Interviewer: The target is a response regulator receiver domain-containing protein from Sphingobacterium, possibly just one domain of it.

Its sequence is: MRNYPIKLAFTDDSIFQQNMIQLLIERDTVFDLFFICGDGLDLIKRLEFEDELPEVCIIDFHMPNMGGVAAASEISARFPSIKLFGYTATTDFCEIKEFKRNGGVHVFPKTNPTSMLEKINSWTYNDDLCQV

The starting design is a 69-residue minibinder: MTLKEKMVAAIRDFERDAPKVLREGFDELARAFEDGDKKRVKAAPDAIANAIDAVNNLLTFVEEEAEKL

Predicted structure:
């Protein structure tokens, strides 16, 4: 059984989305919000800088400088321990498919972030139990 | 900051910025149609949809927190 919160990083250029994730995580003790970034380049720079890595990264697809689909390829290659989840308003299945091909674990719609967090928690819990 | 203070700050951010994003988004969508620009017509809804989703999520969060009052 896990006895410490899941360390999470969130990347989205929208102040609205950043504020929402902070409210949701503050409400319970499942996640520890490690940091927030505004685009994929800042996320990668922050990951290079930190002594510890988050267990989970949630990333938006459409951001300036570097979007989530492009970031997934680099993060999967350089930081393979991170479980990367997409969080998007897009219905473009080509982008969703490419995100997963680039190493993304799963993609969630922006319509229900509470359900997203519950499923990510369930995913990390089941992964811990199924480790060999 | 407390959760209450963060909630009020988020509500004020939405009050200030969501109308602007929606106004600008619908204006761009209309102009993209007037121009016949398929790329812009396909792209313009993203900002609108993102803002609407964020508002709905805030209202859902508010409803859930209201149950604790």
């Amino acid at each position: 059984m896990r006895n410490y919160p899941i360390k999470l990083a969130f990347t989205d250029d929208s102040i609205f989305q950043q504020n929402m994730i902070q409210l949701l995580i503050e409400r319970d003790t499942v996640f520890d919000l490690f940091f927030i970034c505004g685009d994929g380049l800042d996320l990668i720079k922050r990951l290079e800088f930190e002594d510890e890595l988050p267990e989970v990264c949630i990333i938006d697809f459409h951001m300036p400088n570097m979007g989530g689909v492009a970031a997934a390829s680099e993060i999967s290659a350089r930081f393979p321990s991170i479980k990367l989840f997409g969080y998007t308003a897009t219905t473009d299945f080509c982008e969703i498919k490419e995100f997963k091909r680039n190493g993304g674990v799963h993609v969630f719609p922006k319509t229900n972030p509470t359900s997203m967090l519950e499923k990510i928690n369930s995913w990390t819990y089941n992964d811990d139990l199924c480790q060999v | 900051m407390t959760l209450k203070e963060k909630m009020v700050a988020a509500i004020r951010d939405f009050e200030r910025d969501a109308p602007k994003v929606l106004r600008e988004g619908f204006d761009e969508l209309a102009r993209a149609f007037e121009d016949g620009d398929k790329k812009r017509v396909k792209a313009a809804p993203d900002a609108i949809a993102n803002a609407i989703d964020a508002v709905n999520n805030l209202l859902t969060f508010v409803e859930e927190e209201a149950e604790k009052l």

How does it sit on the target?

Designer: It has no reliable placement. All structures and binding outcomes here are computed, with no experiments behind them.

Interviewer: The first step is N50S, in the binder's second helix, where the asparagine has no dependable contacts to describe. Does it strengthen the hold on the target?

Designer: Yes, it strengthens predicted binding and becomes the current lead. S50 hydrogen-bonds to target Q17 and K110, including a backbone bond with Q17. The shorter serine probably fits where the helix runs close to the target.

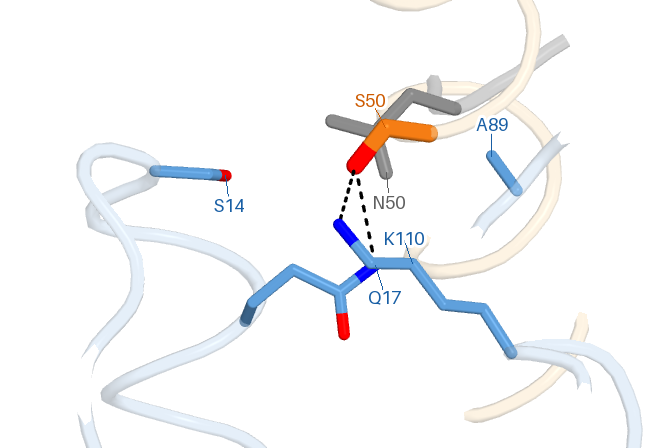
N50S near target Q17 and K110, with the old side chain gray, the new one orange and target residues blue. These views use one predicted model apiece and draw its polar contacts as dashes; the discussion ignores those that don't recur across predictions.

Interviewer: Next come D46Y, D53W and F61E, all in that helix. D46 hydrogen-bonds to target H62 and T90, D53 rests on target K110, and F61 lies against target L23, L24 and R27. Is binding stronger than the current lead's?

Designer: No, predicted binding weakens greatly, so all three are dropped. The binder has no clear placement. Putting a charge against two leucines could be costly, as could the added bulky rings, but their effects can't be separated.

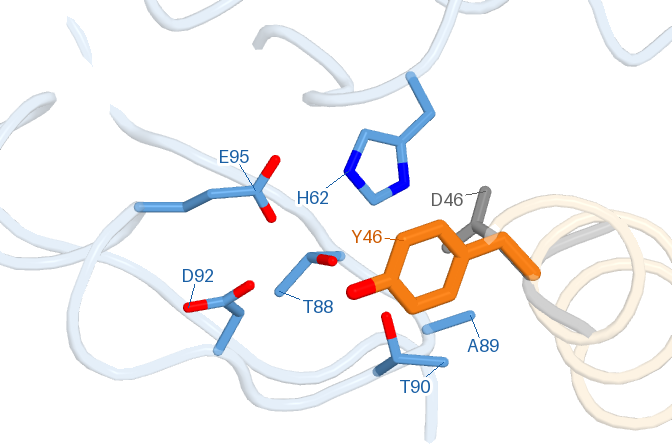
D46Y laid onto the earlier design's pose, near target H62 and T90.

Interviewer: In the first helix, D13 hydrogen-bonds to target N19. What happens with D13L?

Designer: Predicted binding goes up sharply, and the substitution stays. Leucine settles against target I15 and N19, while binder F14 gains contact with target M20. Nonpolar packing seems worth more here than the hydrogen bond.

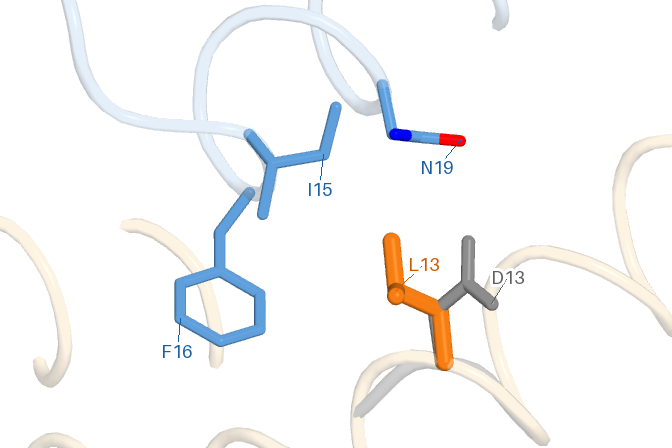
D13L beside target I15, F16 and N19.

Interviewer: D46 bonds to target H62 and T90 but sits near the like charge of target D60. Does D46N tighten the hold?

Designer: No, modelled binding stays roughly where it was, so the current lead keeps D46. Asparagine touches target H62 without those hydrogen bonds. Relief from repulsion may offset their loss.

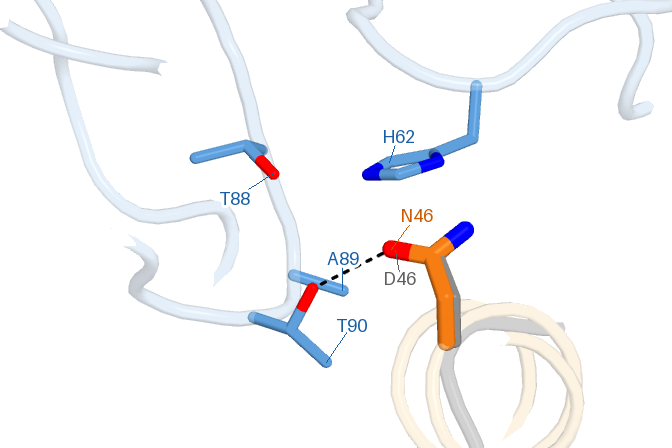
D46N beside target H62 and T90.

Interviewer: S50F replaces the serine that bonds to target Q17 and K110. Does stronger binding result?

Designer: No, binding is predicted to be far weaker, with no settled pose, and serine stays. Phenylalanine lacks the hydroxyl and is probably too large, which fits serine also beating asparagine.

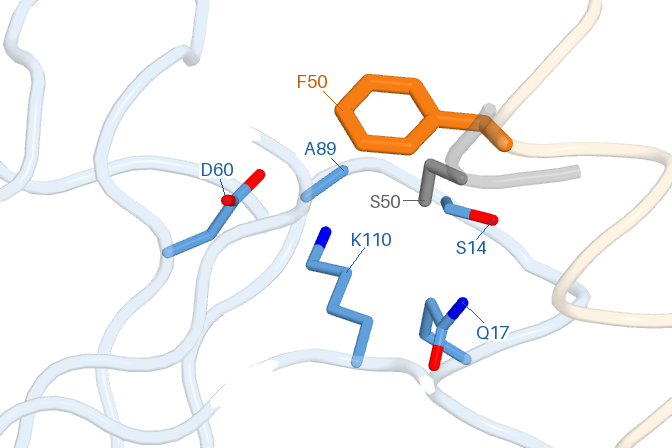
S50F near target Q17, D60 and K110.

Interviewer: N57, in the second helix, touches target M20 and P113 and hydrogen-bonds to the backbone of target K110. What happens with N57R?

Designer: Predicted binding falls steeply and the placement becomes uncertain, so N57 remains. Arginine is probably too long to make that backbone bond from the same spot.

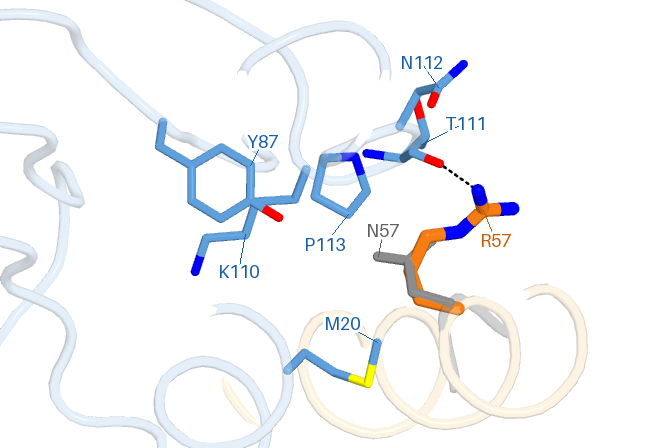
N57R among target M20, K110 and P113.

Interviewer: M7, in the first helix, only grazes target L23. Does M7I strengthen the hold?

Designer: Yes, it strengthens modelled binding and joins the current lead. Isoleucine makes similarly faint contact with that leucine, so the contacts don't explain the gain.

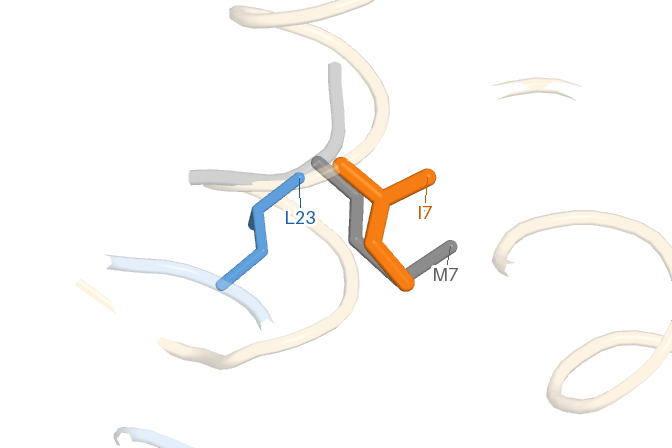
M7I near target L23.

Interviewer: A54, in the second helix, sits against target F16. Does A54I bind more strongly than the current lead?

Designer: No, computed binding weakens greatly, and alanine stays. Isoleucine reaches target F16, Q17 and M20, but binder F14 loses target M20 and binder D46 loses target H62. The extra bulk may wedge the surfaces apart, costing more elsewhere than it adds locally.

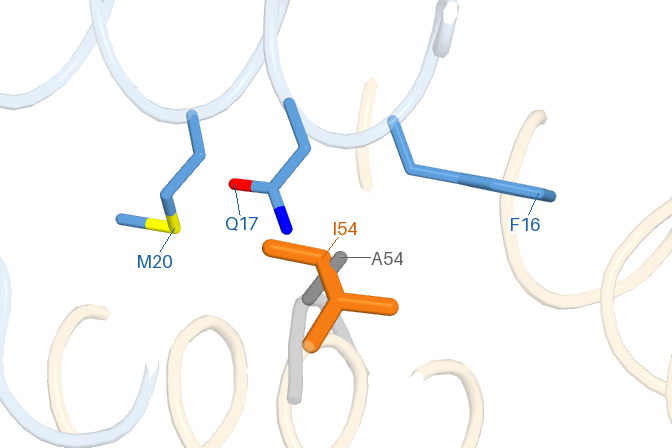
A54I against target F16, Q17 and M20.

Interviewer: V21, in the first helix, touches target F16, and D53 touches target K110. What happens with V21E and D53L together?

Designer: Binding is expected to go down, so neither is kept. E21 still meets target F16, and L53 contacts target A89, K110 and T111. A charge beside the aromatic ring, or the loss of an acid near the lysine, could be responsible.

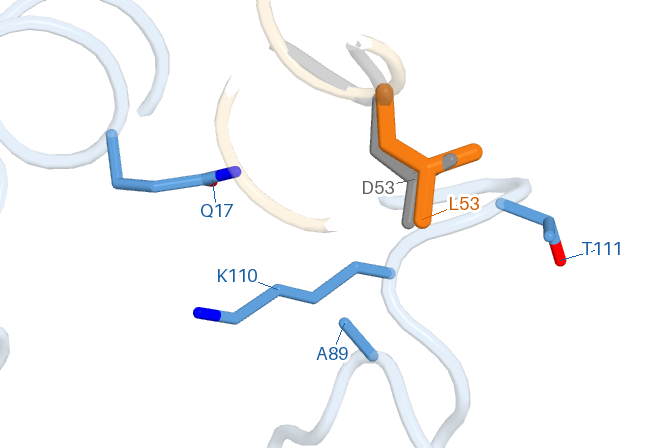
D53L near target A89, K110 and T111.

Interviewer: N57I replaces the asparagine that bonds to the backbone of target K110. Does it improve the grip?

Designer: No, predicted binding gets weaker, and N57 stays. Isoleucine preserves the packing with target M20 and P113, but its side chain cannot hydrogen-bond, and binder S50 also loses a bond to target Q17. Packing alone apparently can't replace those polar links.

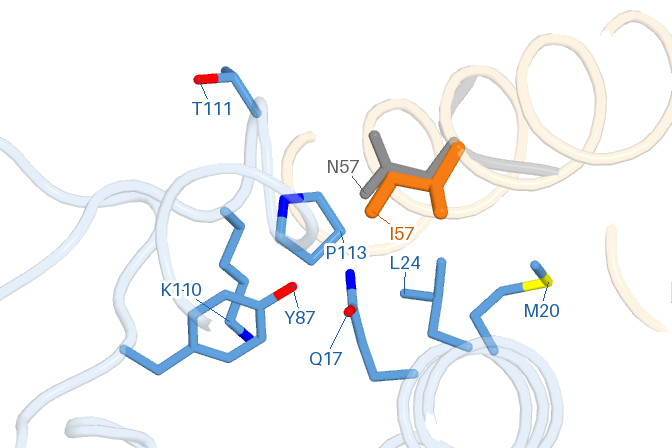
N57I among target Q17, M20, K110 and P113.

Interviewer: E64, late in the second helix, forms a salt bridge with target R27. Does E64W bring stronger binding?

Designer: No, modelled binding weakens, so glutamate remains. Tryptophan lies against target R27 and T114, and binder D53 picks up target T111. Those contacts seem not to repay the lost charge pair.

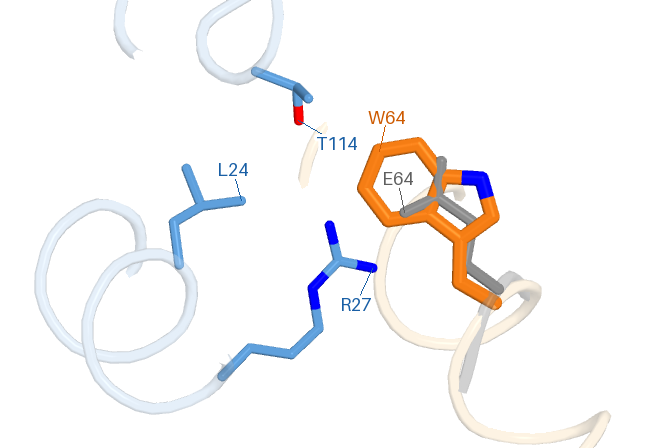
E64W beside target R27 and T114.

Interviewer: This step pairs A18I with P45R. A18, in the first helix, touches target F16, while P45, in the second, has no consistent partner. What happens to binding?

Designer: It is predicted to go up, and both are carried forward. I18 keeps the contact with target F16, and R45 hydrogen-bonds to the backbone of target A89. Binder K42 gains a salt bridge with target D92, though binder D46 now sits near the like charge of target E95. Fuller cover of the ring, the new bonds or removing a helix-straining proline could each contribute.

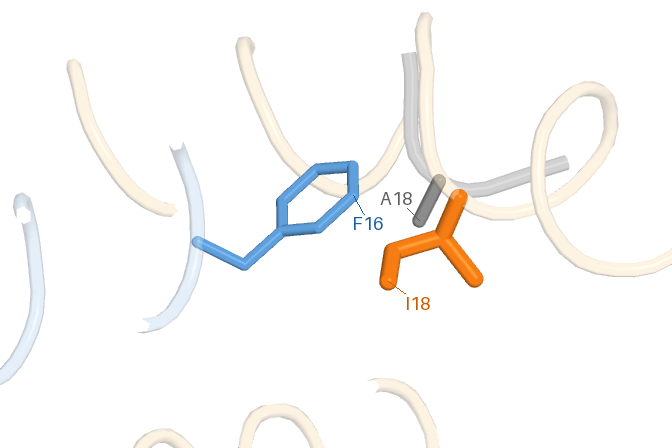
A18I beside target F16.

Interviewer: Now V21A, D46N and A51T. V21 touches target F16, D46 bonds to target H62 and touches target T90, and A51, in the second helix, makes no lasting contact. Do they strengthen the hold?

Designer: Yes, they strengthen predicted binding, and this becomes the current lead. A21 and T51 both meet target F16, N46 keeps the bond to target H62 without repelling target E95, and binder K6 gains packing with target E26. D46N made little difference alone, but that was in an earlier design, so no single substitution gets the credit.

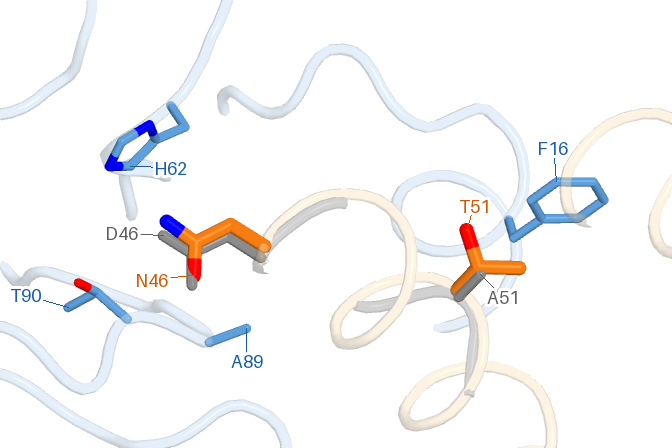
D46N and A51T with target F16, H62 and T90.

Interviewer: F14, in the first helix, nestles against target F16 and M20. Does F14Y bind more strongly?

Designer: No, computed binding about matches the current lead, which keeps F14. Tyrosine hydrogen-bonds to the backbone of target F16 and touches target F16 and N19. However, binder positions 14 and 58 lose target M20, and binder T51 loses target F16, so the changes may cancel.

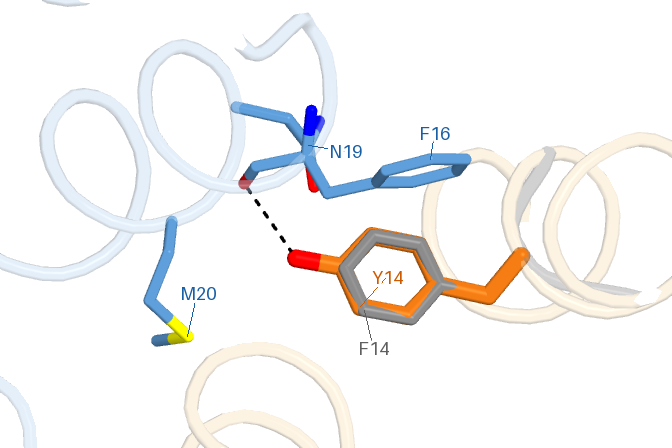
F14Y near target F16, N19 and M20.

Interviewer: K6, in the first helix, forms a salt bridge with target E26, and N57 bonds to the backbone of target K110. What happens with K6I plus N57I?

Designer: Predicted binding drops a long way, leaving no trustworthy pose, and both are discarded. N57I already hurt alone, and losing the salt bridge may add to the damage.

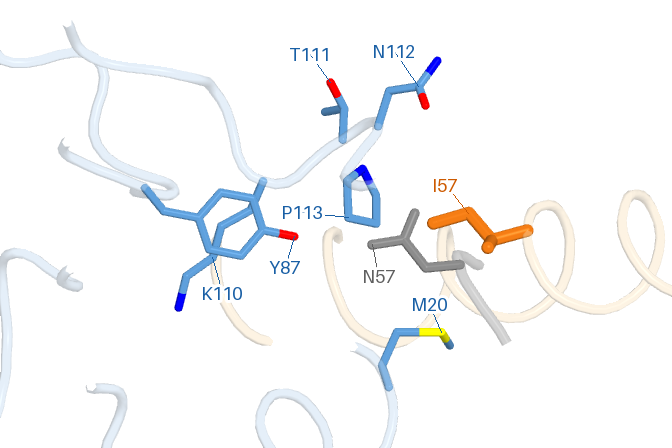
N57I near target M20, K110 and P113.

Interviewer: K6T changes only that lysine paired with target E26. Does it strengthen the hold?

Designer: No, modelled binding gets much weaker, again without a clear placement, so K6 stays. Threonine is short and uncharged, which suggests that lysine's reach and positive charge matter here.

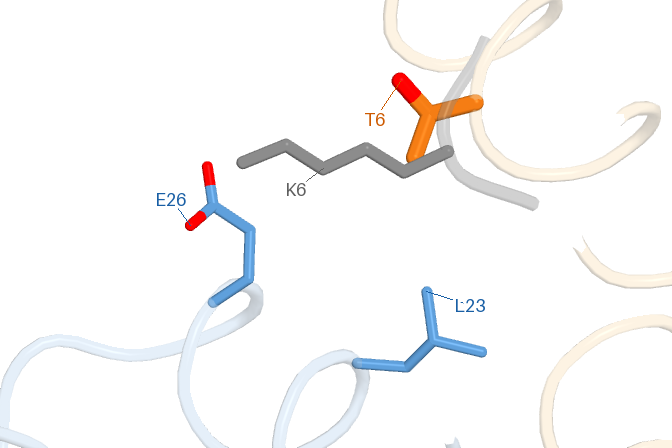
K6T laid onto the earlier design's pose, near target L23 and E26.

Interviewer: Consider F14I, I18K and K42N. F14 touches target F16 and M20, and I18 touches target F16. K42, in the second helix, leans on target H62 and forms salt bridges with target D92 and E95. Does stronger binding result?

Designer: No, predicted binding weakens severely, no pose is dependable, and none is kept. The set removes an aromatic ring, puts a charge by target F16 and gives up the salt bridges. Any of these could hurt.

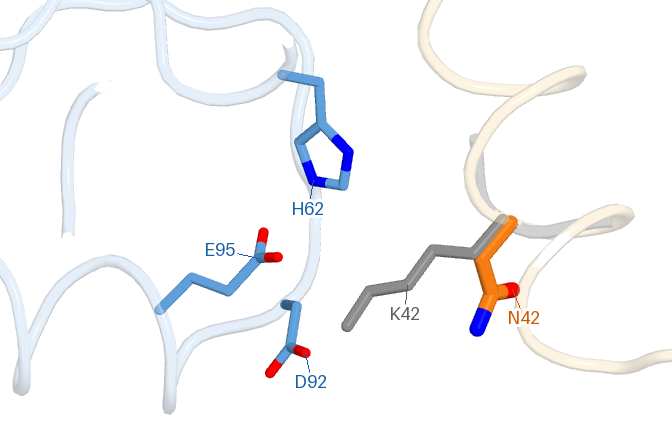
K42N laid onto the earlier design's pose, near target H62, D92 and E95.

Interviewer: What happens with I18A and N57Y, which replace the isoleucine on target F16 and the asparagine bonded to target K110?

Designer: Binding is expected to go down, so the current lead stands. A18 still touches target F16. Y57 contacts target M20, L24 and P113 and hydrogen-bonds to target T114, but the bond to the target backbone is gone. That loss or the smaller side chain at binder position 18 may outweigh the additions.

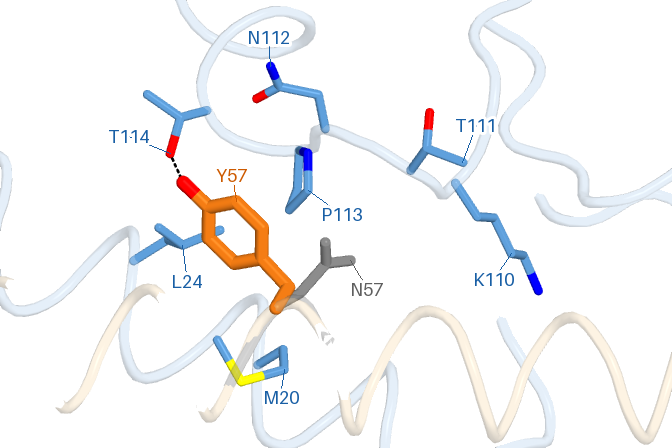
N57Y among target M20, L24, P113 and T114.

Interviewer: In the first helix, K4 has no regular target contact and D17 touches target F16. Do K4A and D17E tighten the hold?

Designer: No, predicted binding stays about level, and neither is adopted. A4 also lacks a regular partner, while E17 reaches target I15 as well as F16, apparently to little effect.

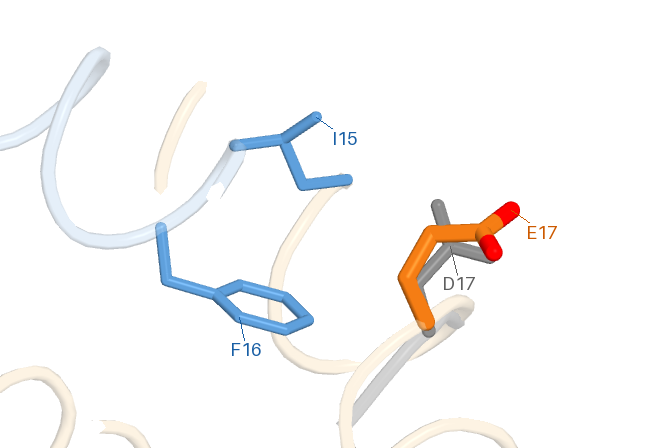
D17E beside target I15 and F16.

Interviewer: Which design comes out best overall?

Designer: The one carrying M7I, D13L, A18I, V21A, P45R, D46N, N50S and A51T. It has a confidently modelled interface and far better predicted binding than the start.

Its sequence is: MTLKEKIVAAIRLFERDIPKALREGFDELARAFEDGDKKRVKAARNAIASTIDAVNNLLTFVEEEAEKL

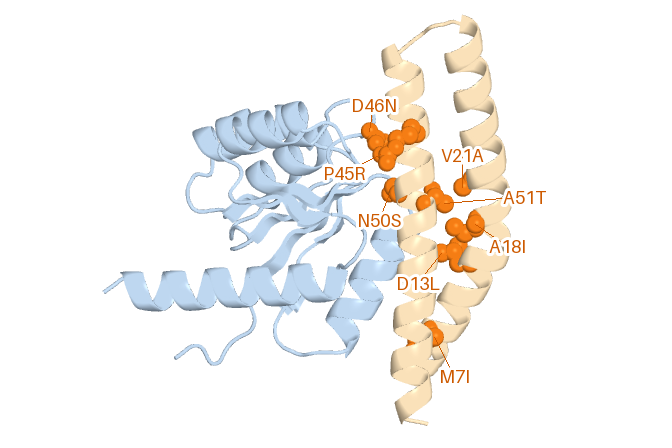
The whole final complex, with the target pale blue, the binder pale orange and side chains that differ from the start as orange spheres.

Interviewer: What does this target want from a binder?

Designer: The predictions favor mostly nonpolar cover for the target helix that carries F16, M20 and L23. Binder F14, I18, A21, T51 and A54 gather around target F16, L13 lies by target N19, and L58 and F61 cover target M20, with F61 extending to target L23 and L24.

They also favor compact side chains along the middle of the second helix: serine at 50 for target Q17 and K110, alanine at 54, and asparagine at 57 for the backbone of target K110. Nearby, binder N46 bonds to target H62 and binder R45 to the backbone of target A89. Complementary charges complete the site, with binder K6 facing target E26, binder K42 facing target D92 and E95, and binder E64 and E65 facing target R27.

The predictions argue against bulk at binder positions 50 and 54, replacing N57, and giving up the salt bridges of K6 or E64. New charges beside target F16 look unfavorable too, though that evidence comes only from combined substitutions. A larger side chain that touches more of the target can still lower predicted binding when existing contacts are lost in exchange.